# Editing a minibinder against a Dyadobacter hemin receptor

Target, the hemin receptor from Dyadobacter (possibly one domain of it): MTDSKILIIKNSWFHIINNTENAGEYFYQVLFQLDPSLKPMFKTNTEEQSKKLVMMLSYVISKLNVLDQIMPQIEGLAQRHTKYGVSPDHYQIVGQALIQMLEYKLEKHWNEEIKAAWLEVYTILSGAMIQSTSEVYNV

Starting minibinder: SEEEDDEDKMFKAVIYKFRKDHREEKVKRLEKKLDGDDDDDDGMSKSEMRKQLKEIKKQLKSDDELDKFAEEMEKEGDGDLDDDDDIFF

Computed backbone of the complex, before any changes:
């Protein structure tokens, strides 16, 4: 991942959190429209879950230039996801919901360069998460 | 006065820290460009960079409690990814 793409992601995320009180609520609306079977996997209400998403995204985005430092935490998250029943196909659905949320919240600032940067980061992160749990799925 | 008040304060502190760190990084980038011969390909003159730098420095306000809470999160190694109930995708 290049420094230019990291800056694009940080700038676009800054715009969202600076202009929206809780951006994560739209994400979960889209997610549950794409796959309603995911809704029972969440124990907390949407407002609380949305805040957790925004906090987690903000943390990860702040560490994009030093991803190796947080990889153990990312792997732990992935293993907890398998305990909740998350599969590789779910990560694809999540990626779709993320991109739709970004497009909606960024409005006129949304463009193909921003989309490509977010898709690259999401592919790196979701790929690492899937890889860390590959033995679980083969059982 | 419940766990939700503390959670809302944590949420606000995380957002505050992200915005503050982002602005500080932009200040450093602008100062580096002003110190060198780099008129970056973004087309911004040194006069425009100085104007933007002044505006960002005005935006860098601190709430002492949020600053202290954000600094404690950084020192503690942050547990956001370790929450047992934290499924987000």
């Amino acid at each position: 991942m290049t420094d230019s793409k990291i800056l694009i992601i940080k700038n676009s995320w800054f715009h969202i959190i600076n202009n929206t009180e809780n951006a994560g609520e739209y994400f979960y609306q889209v997610l549950f429209q794409l796959d309603p079977s995911l809704k029972p996997m969440f124990k907390t209400n949407t407002e609380e879950q949305s805040k957790k998403l925004v906090m987690m995204l903000s943390y990860v985005i702040s560490k994009l230039n030093v991803l190796d430092q947080i990889m153990p935490q990312i792997e732990g998250l992935a293993q907890r996801h398998t305990k909740y029943g998350v599969s590789p196909d779910h990560y694809q659905i999540v990626g779709q919901a993320l991109i739709q949320m970004l497009e909606y919240k960024l409005e006129k600032h949304w463009n193909e360069e921003i989309k490509a940067a977010w898709l690259e980061v999401y592919t790196i992160l979701s790929g690492a998460m899937i890889q860390s749990t590959s033995e679980v799925y083969n059982v | 006065s419940e766990e939700e008040d503390d959670e809302d304060k944590m949420f606000k502190a995380v957002i505050y820290k992200f915005r503050k760190d982002h602005r500080e990084e932009k200040v450093k980038r602008l100062e580096k460009k002003l110190d060198g011969d780099d008129d970056d390909d973004d087309g911004m003159s040194k006069s425009e960079m100085r104007k933007q730098l002044k505006e960002i420095k005005k935006q860098l306000k601190s709430d002492d409690e949020l600053d202290k809470f954000a600094e404690e999160m950084e020192k503690e190694g942050d547990g956001d990814l370790d929450d047992d109930d934290d499924i987000f995708f």

Every structure and binding change described here came from computation, not from measurement.

## Step 1: D86V and F88M

D86V with F88M left predicted binding about unchanged, so the starting design remained the baseline. In the binder's terminal loop, F88 had lain against target L53, M56, L77 and H81, while methionine reached L38, F42, V86 and V94 instead. One hydrophobic patch seems to have substituted for another. Binder position 86 only grazed the target with either residue.

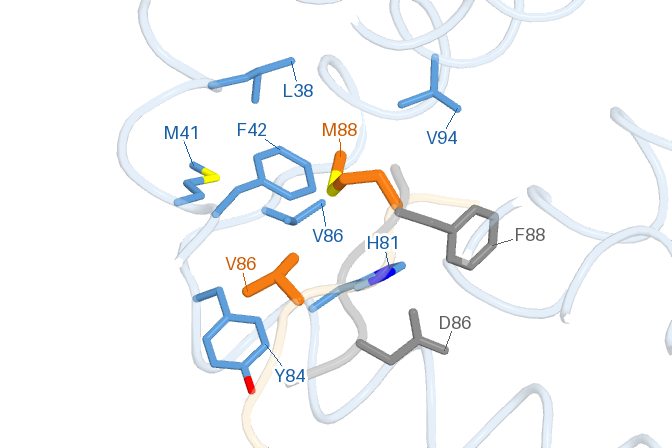
F88M and D86V near target L38, F42, H81 and V94, with old side chains gray, new ones orange and target residues blue. The close-ups each come from a single predicted structure, whose polar contacts are dashed; the text goes by what most predictions agree on, which may be fewer bonds.

## Step 2: F11M, R29F, D82G and F89Y

Together, F11M, R29F, D82G and F89Y made a far poorer predicted binder and were dropped. No reliable pose emerged to explain why. Binder F11, in helix 1, had rested on target K51, V54 and M55, and the terminal F89 on M56, Y91, V94 and M129. Losing the first ring or adding a polar hydroxyl to the second could have been costly.

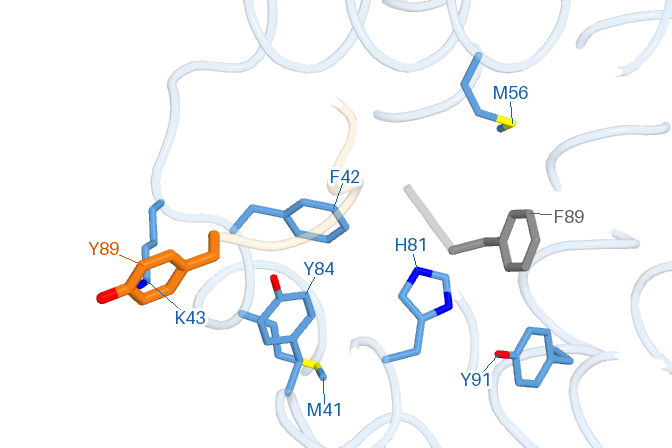
F89Y laid onto the earlier design's pose, near target F42, M56, H81 and Y91.

## Step 3: F18W and F89L

The pair F18W and F89L ranked far worse, could not be placed with confidence, and was discarded. Binder F18 had sat among target W13, F14, I17, S58 and I61. Tryptophan may have been too large there, or leucine too small to replace the ring at 89.

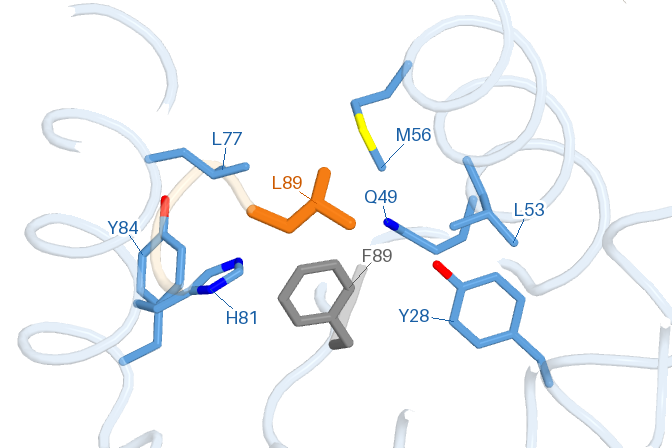
F89L laid onto the earlier design's pose, near target L53, M56, L77 and H81.

## Step 4: E7R and F88I

E7R and F88I made little difference to the ranking and were not kept. Arginine in helix 1 turned a like-charge pairing with target E48 into a salt bridge, but came near the positive K52, perhaps offsetting the gain. Binder I88 preserved hydrophobic contact with target L53 and M56.

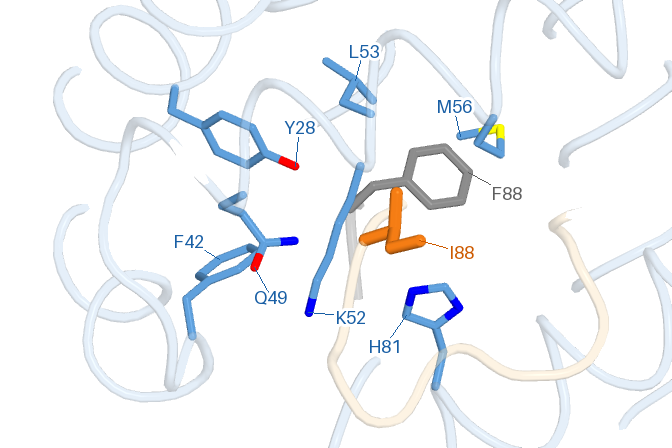
F88I beside target Y28, K52, L53, M56 and H81.

## Step 5: E7W and R19Q

With E7W and R19Q, predicted binding held level and the baseline stood. Tryptophan spread over target E48, K52 and M55. Glutamine, like the arginine before it, lay against target F14 and I17, and it hydrogen-bonded to N18. Binder position 19 apparently did not need a charge.

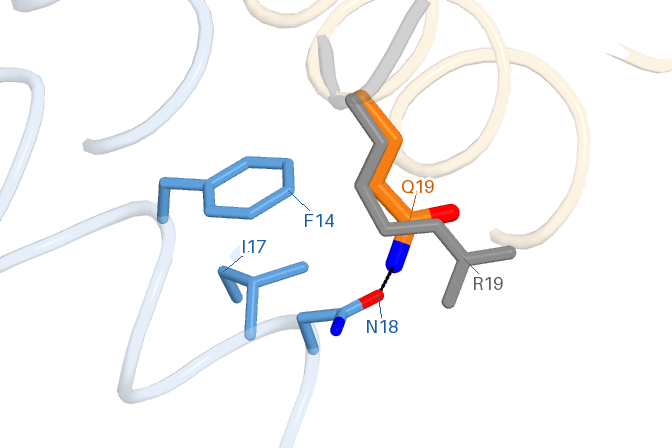
R19Q beside target F14, I17 and N18.

## Step 6: E7L and R29E

E7L plus R29E was expected neither to help nor to hurt, and was set aside. Leucine removed the like-charge pairing with target E48, while glutamate gave up binder R29's contact with target L7. Either both effects were small or they cancelled.

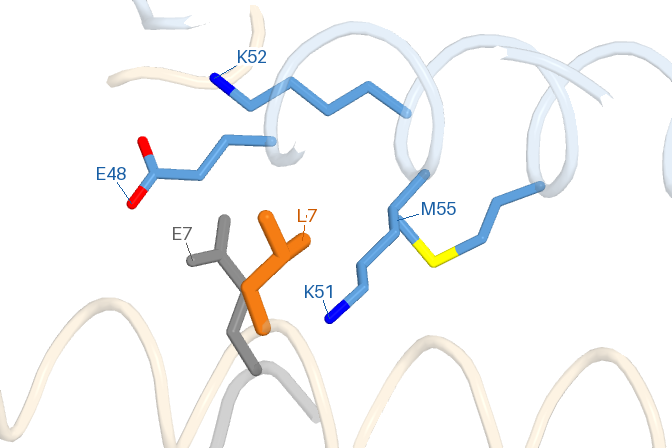
E7L near target E48, K51, K52 and M55.

## Step 7: I15L, E74Q, G77F and F88V

The combination of I15L, E74Q, G77F and F88V was predicted to bind more tightly and became the baseline. In binder helix 3, neither E74 nor G77 had held a steady contact. Now Q74 met target Y59, and F77 covered M55, M56 and Y59. Binder L15 stayed on target I17, and V88 shifted to F42.

Putting an aromatic ring on a hydrophobic surface, where glycine offered no side chain, was a plausible source of the gain, although no variant tested it alone.

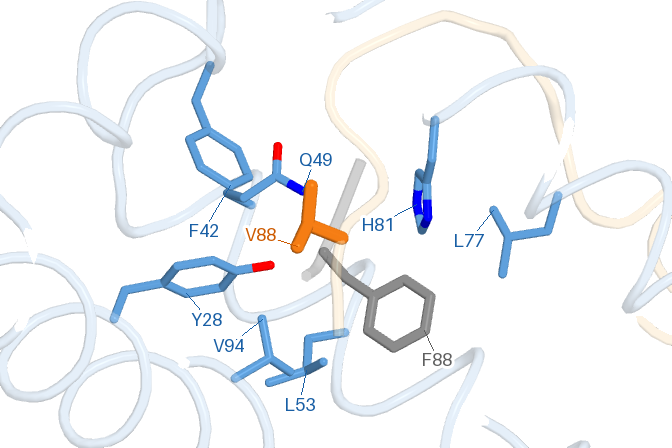
F88V near target Y28, F42, L53 and H81.

## Step 8: D8P, R23E, E25L and L81F

D8P, R23E, E25L and L81F were predicted to destabilize the complex greatly and were rejected. Without a dependable pose, the cause stayed uncertain. The edits removed the acids that linked binder D8 to target K51 and binder E25 to target K10. Proline could also have disturbed helix 1, since it lacks a backbone amide hydrogen.

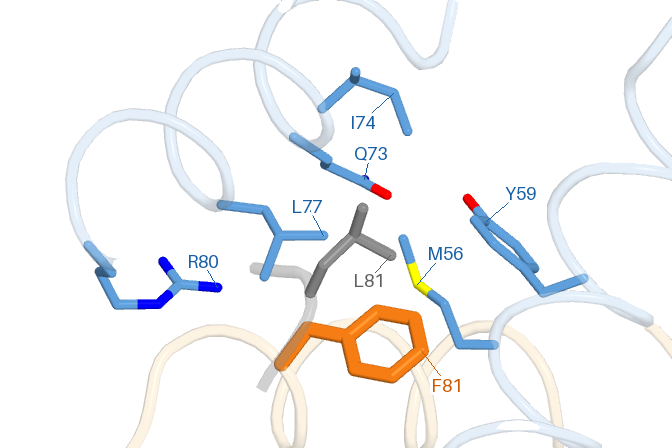
L81F near target M56, Y59, Q73 and R80.

## Step 9: L15F, F18M, H22S and E25W

A much poorer predicted binder resulted from L15F, F18M, H22S and E25W, so none was carried forward. The variant had no trustworthy pose. Its edits altered the helix 1 face over target K10, N11, F14 and I17, replacing F18's ring, H22's hydrogen-bonding side chain and E25's charge at once. Any of these might have mattered.

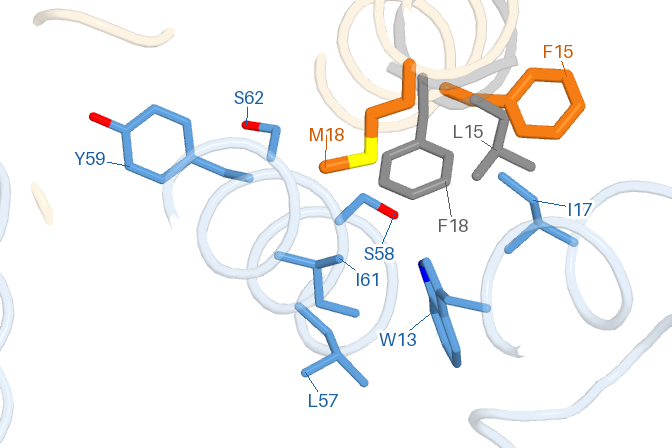
F18M and L15F laid onto the earlier design's pose, near target W13, I17, S58 and I61.

## Step 10: Q74E and I87L

Q74E with I87L ranked about level with the baseline, which was retained. Binder E74 traded contact with target Y59 for a salt bridge to K63. Residue 87 moved from target M56 to M41, F42, H81, Y84 and V86. Touching more residues did not by itself improve the prediction.

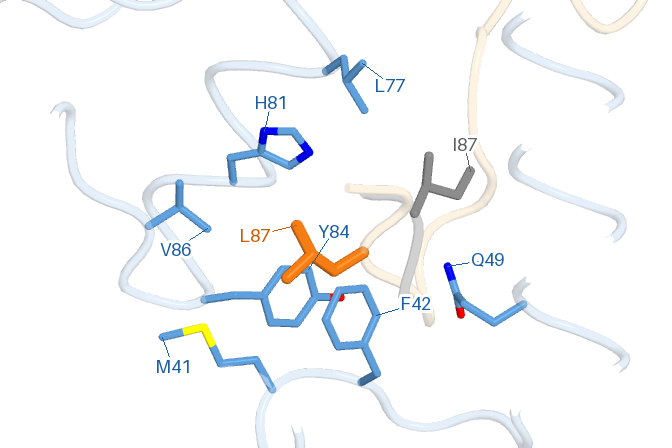
I87L among target M41, F42, H81, Y84 and V86.

## Step 11: L81F and F89Y

L81F and F89Y were expected to hurt binding and were not adopted. In this baseline's model, binder F89 reached target L53, L77, V94 and Y122, but tyrosine kept only V94. Binder F81, in helix 3, gave up target Y59 and met M56, while binder F77 lost M55 and M56. The hydroxyl may have suited the hydrophobic pocket poorly, and the larger residue at 81 may have crowded F77.

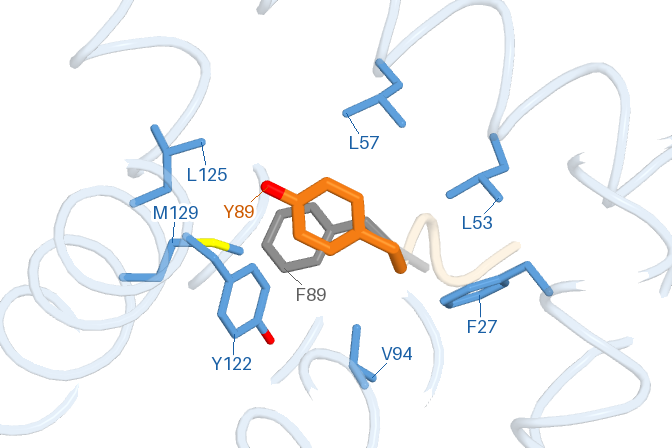
F89Y near target L53, V94, Y122 and M129.

## Step 12: D78L and D86S

D78L and D86S were predicted to stabilize the complex, giving a new baseline. In helix 3, leucine replaced aspartate's hydrogen bond to target Y59 with nonpolar packing. In the loop, serine hydrogen-bonded to target K52, where aspartate had made a backbone bond to Q49. Binder L15 also gained target V54, though binder F77 lost Y59.

Both edits removed a carboxylate, which is costly to strip of water. That may have helped, but their contributions could not be separated.

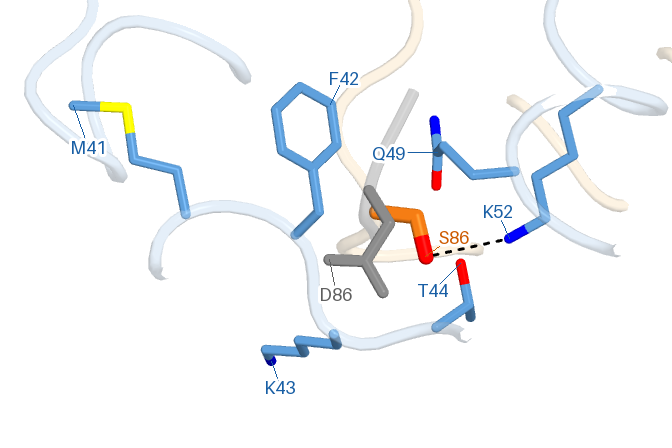
D86S near target F42, T44, Q49 and K52.

## Step 13: E7F and H22V

Predicted binding barely moved with E7F and H22V, and both were left behind. Phenylalanine lay across target E48, K51, K52 and M55. Valine kept target F14 but lost histidine's hydrogen bond to N11, suggesting that this bond was dispensable, unless the new ring compensated.

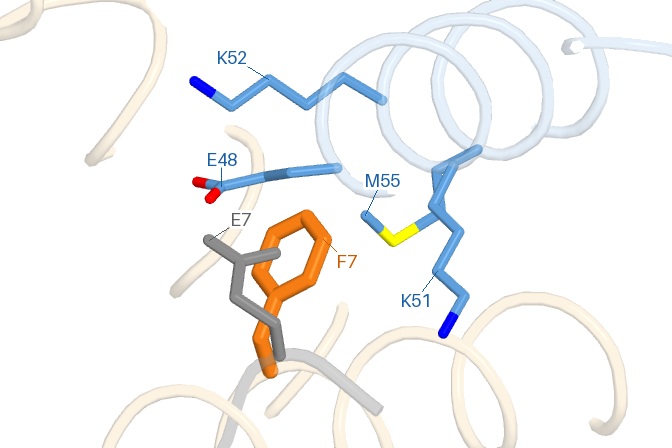
E7F beside target E48, K51, K52 and M55.

## Step 14: R19K, R23Y, D80M and D85G

R19K, R23Y, D80M and D85G ranked much like the baseline and did not replace it. Binder K19 retained target F14, I17 and N18, and Y23 retained F14, consistent with a surface that accepts varied side chains. Binder position 80 still had no steady partner, and G85 lost a backbone hydrogen bond to target Y84.

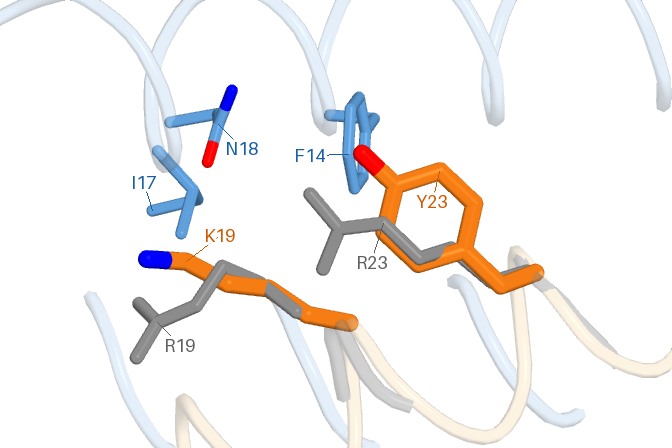
R19K and R23Y beside target F14, I17 and N18.

## Step 15: D21S and I87P

The variant carrying D21S and I87P was predicted to bind more weakly and was dropped. The local contacts did not explain this: binder S21 gained target S62, and P87 kept isoleucine's partners. Helix 1 contacts did shift, with binder L15 losing target V54 and R19 losing N18. Proline might also have constrained the loop unfavorably.

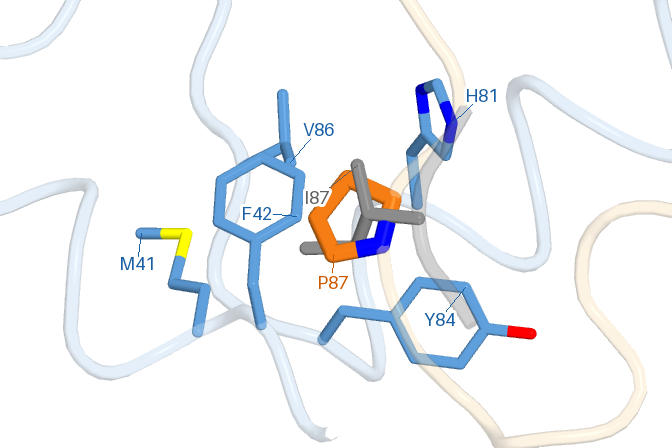
I87P among target M41, F42, H81 and Y84.

## Step 16: H22F and V88M

H22F and V88M produced no clear change in rank, leaving the baseline in place. Phenylalanine covered target K10, N11 and F14 as histidine had, without the hydrogen bond. Methionine exchanged target M56 for L77, again suggesting latitude among hydrophobic residues at binder position 88.

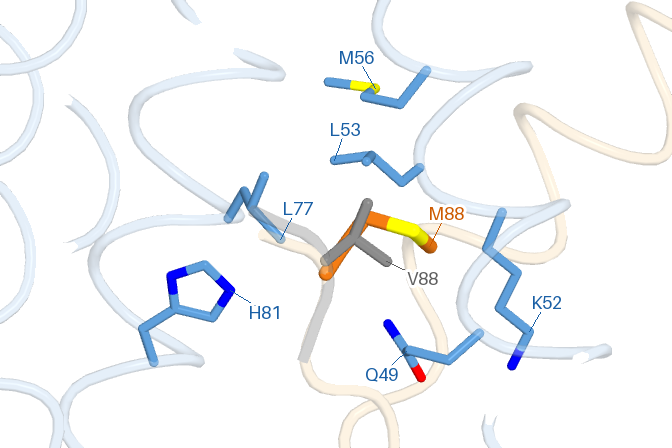
V88M near target K52, M56, L77 and H81.

## Step 17: R29L and D85E

R29L with D85E was an equally good predicted binder and was not taken up. Leucine only brushed target L7, where arginine had packed. Binder E85 kept the hydrogen bond to target Y84, as might be expected for a bond made through the backbone.

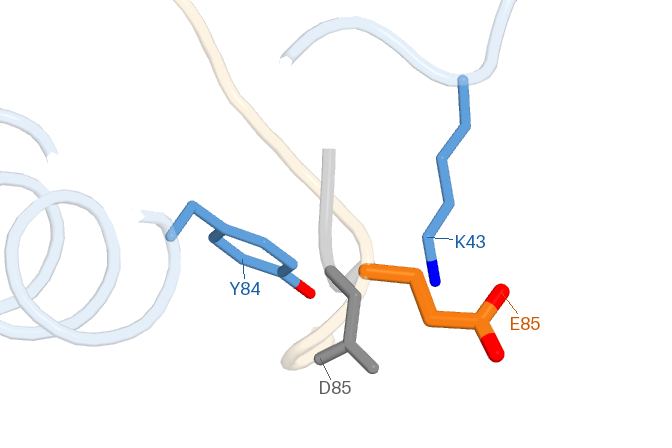
D85E near target K43 and Y84.

## The best design and what the predictions favor

The step 12 design was the best overall, carrying I15L, E74Q, G77F, D78L, D86S and F88V. It ranked far better than the start, with a confidently modelled interface.

Final sequence: SEEEDDEDKMFKAVLYKFRKDHREEKVKRLEKKLDGDDDDDDGMSKSEMRKQLKEIKKQLKSDDELDKFAEEMQKEFLGDLDDDDSIVF

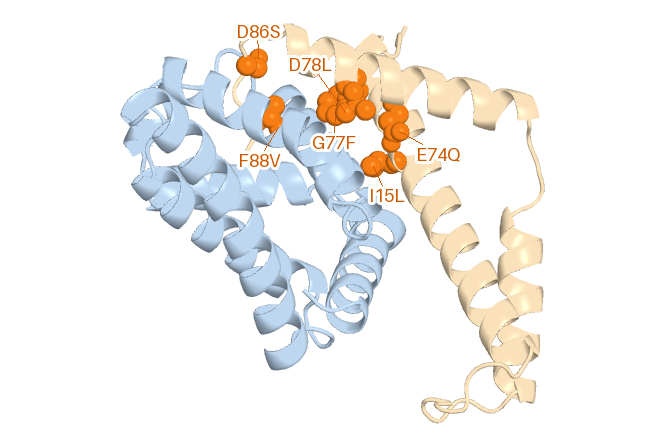
The final complex, with the target pale blue, the binder pale orange and side chains that differ from the start as orange spheres.

The predictions favor hydrophobic coverage of three target regions. Binder helix 1 placed F11 on target K51, V54 and M55, and F18 among W13, F14, I17 and I61. Helix 3 set F77, L78 and L81 along target M55, M56 and Y59. The terminal loop put I87 and F89 around target F42 and H81, with F89 reaching Y91 and V94, though the loop's contacts varied between models.

The favored binder keeps phenylalanine at 11, 18, 77 and 89, leucine at 78 and 81, isoleucine or leucine at 87, a hydrophobic residue at 88 and a small polar one at 86. It also retains D8 and E25 opposite target K51 and K10. Binder positions 7, 19 and 29 appeared permissive, and added contacts at 7 brought no net gain.

The predictions argue against proline at 8 or 87, phenylalanine at 81, and replacing the rings at 11, 18 or 89. Because every edit came with others, these preferences remain inferences about individual positions.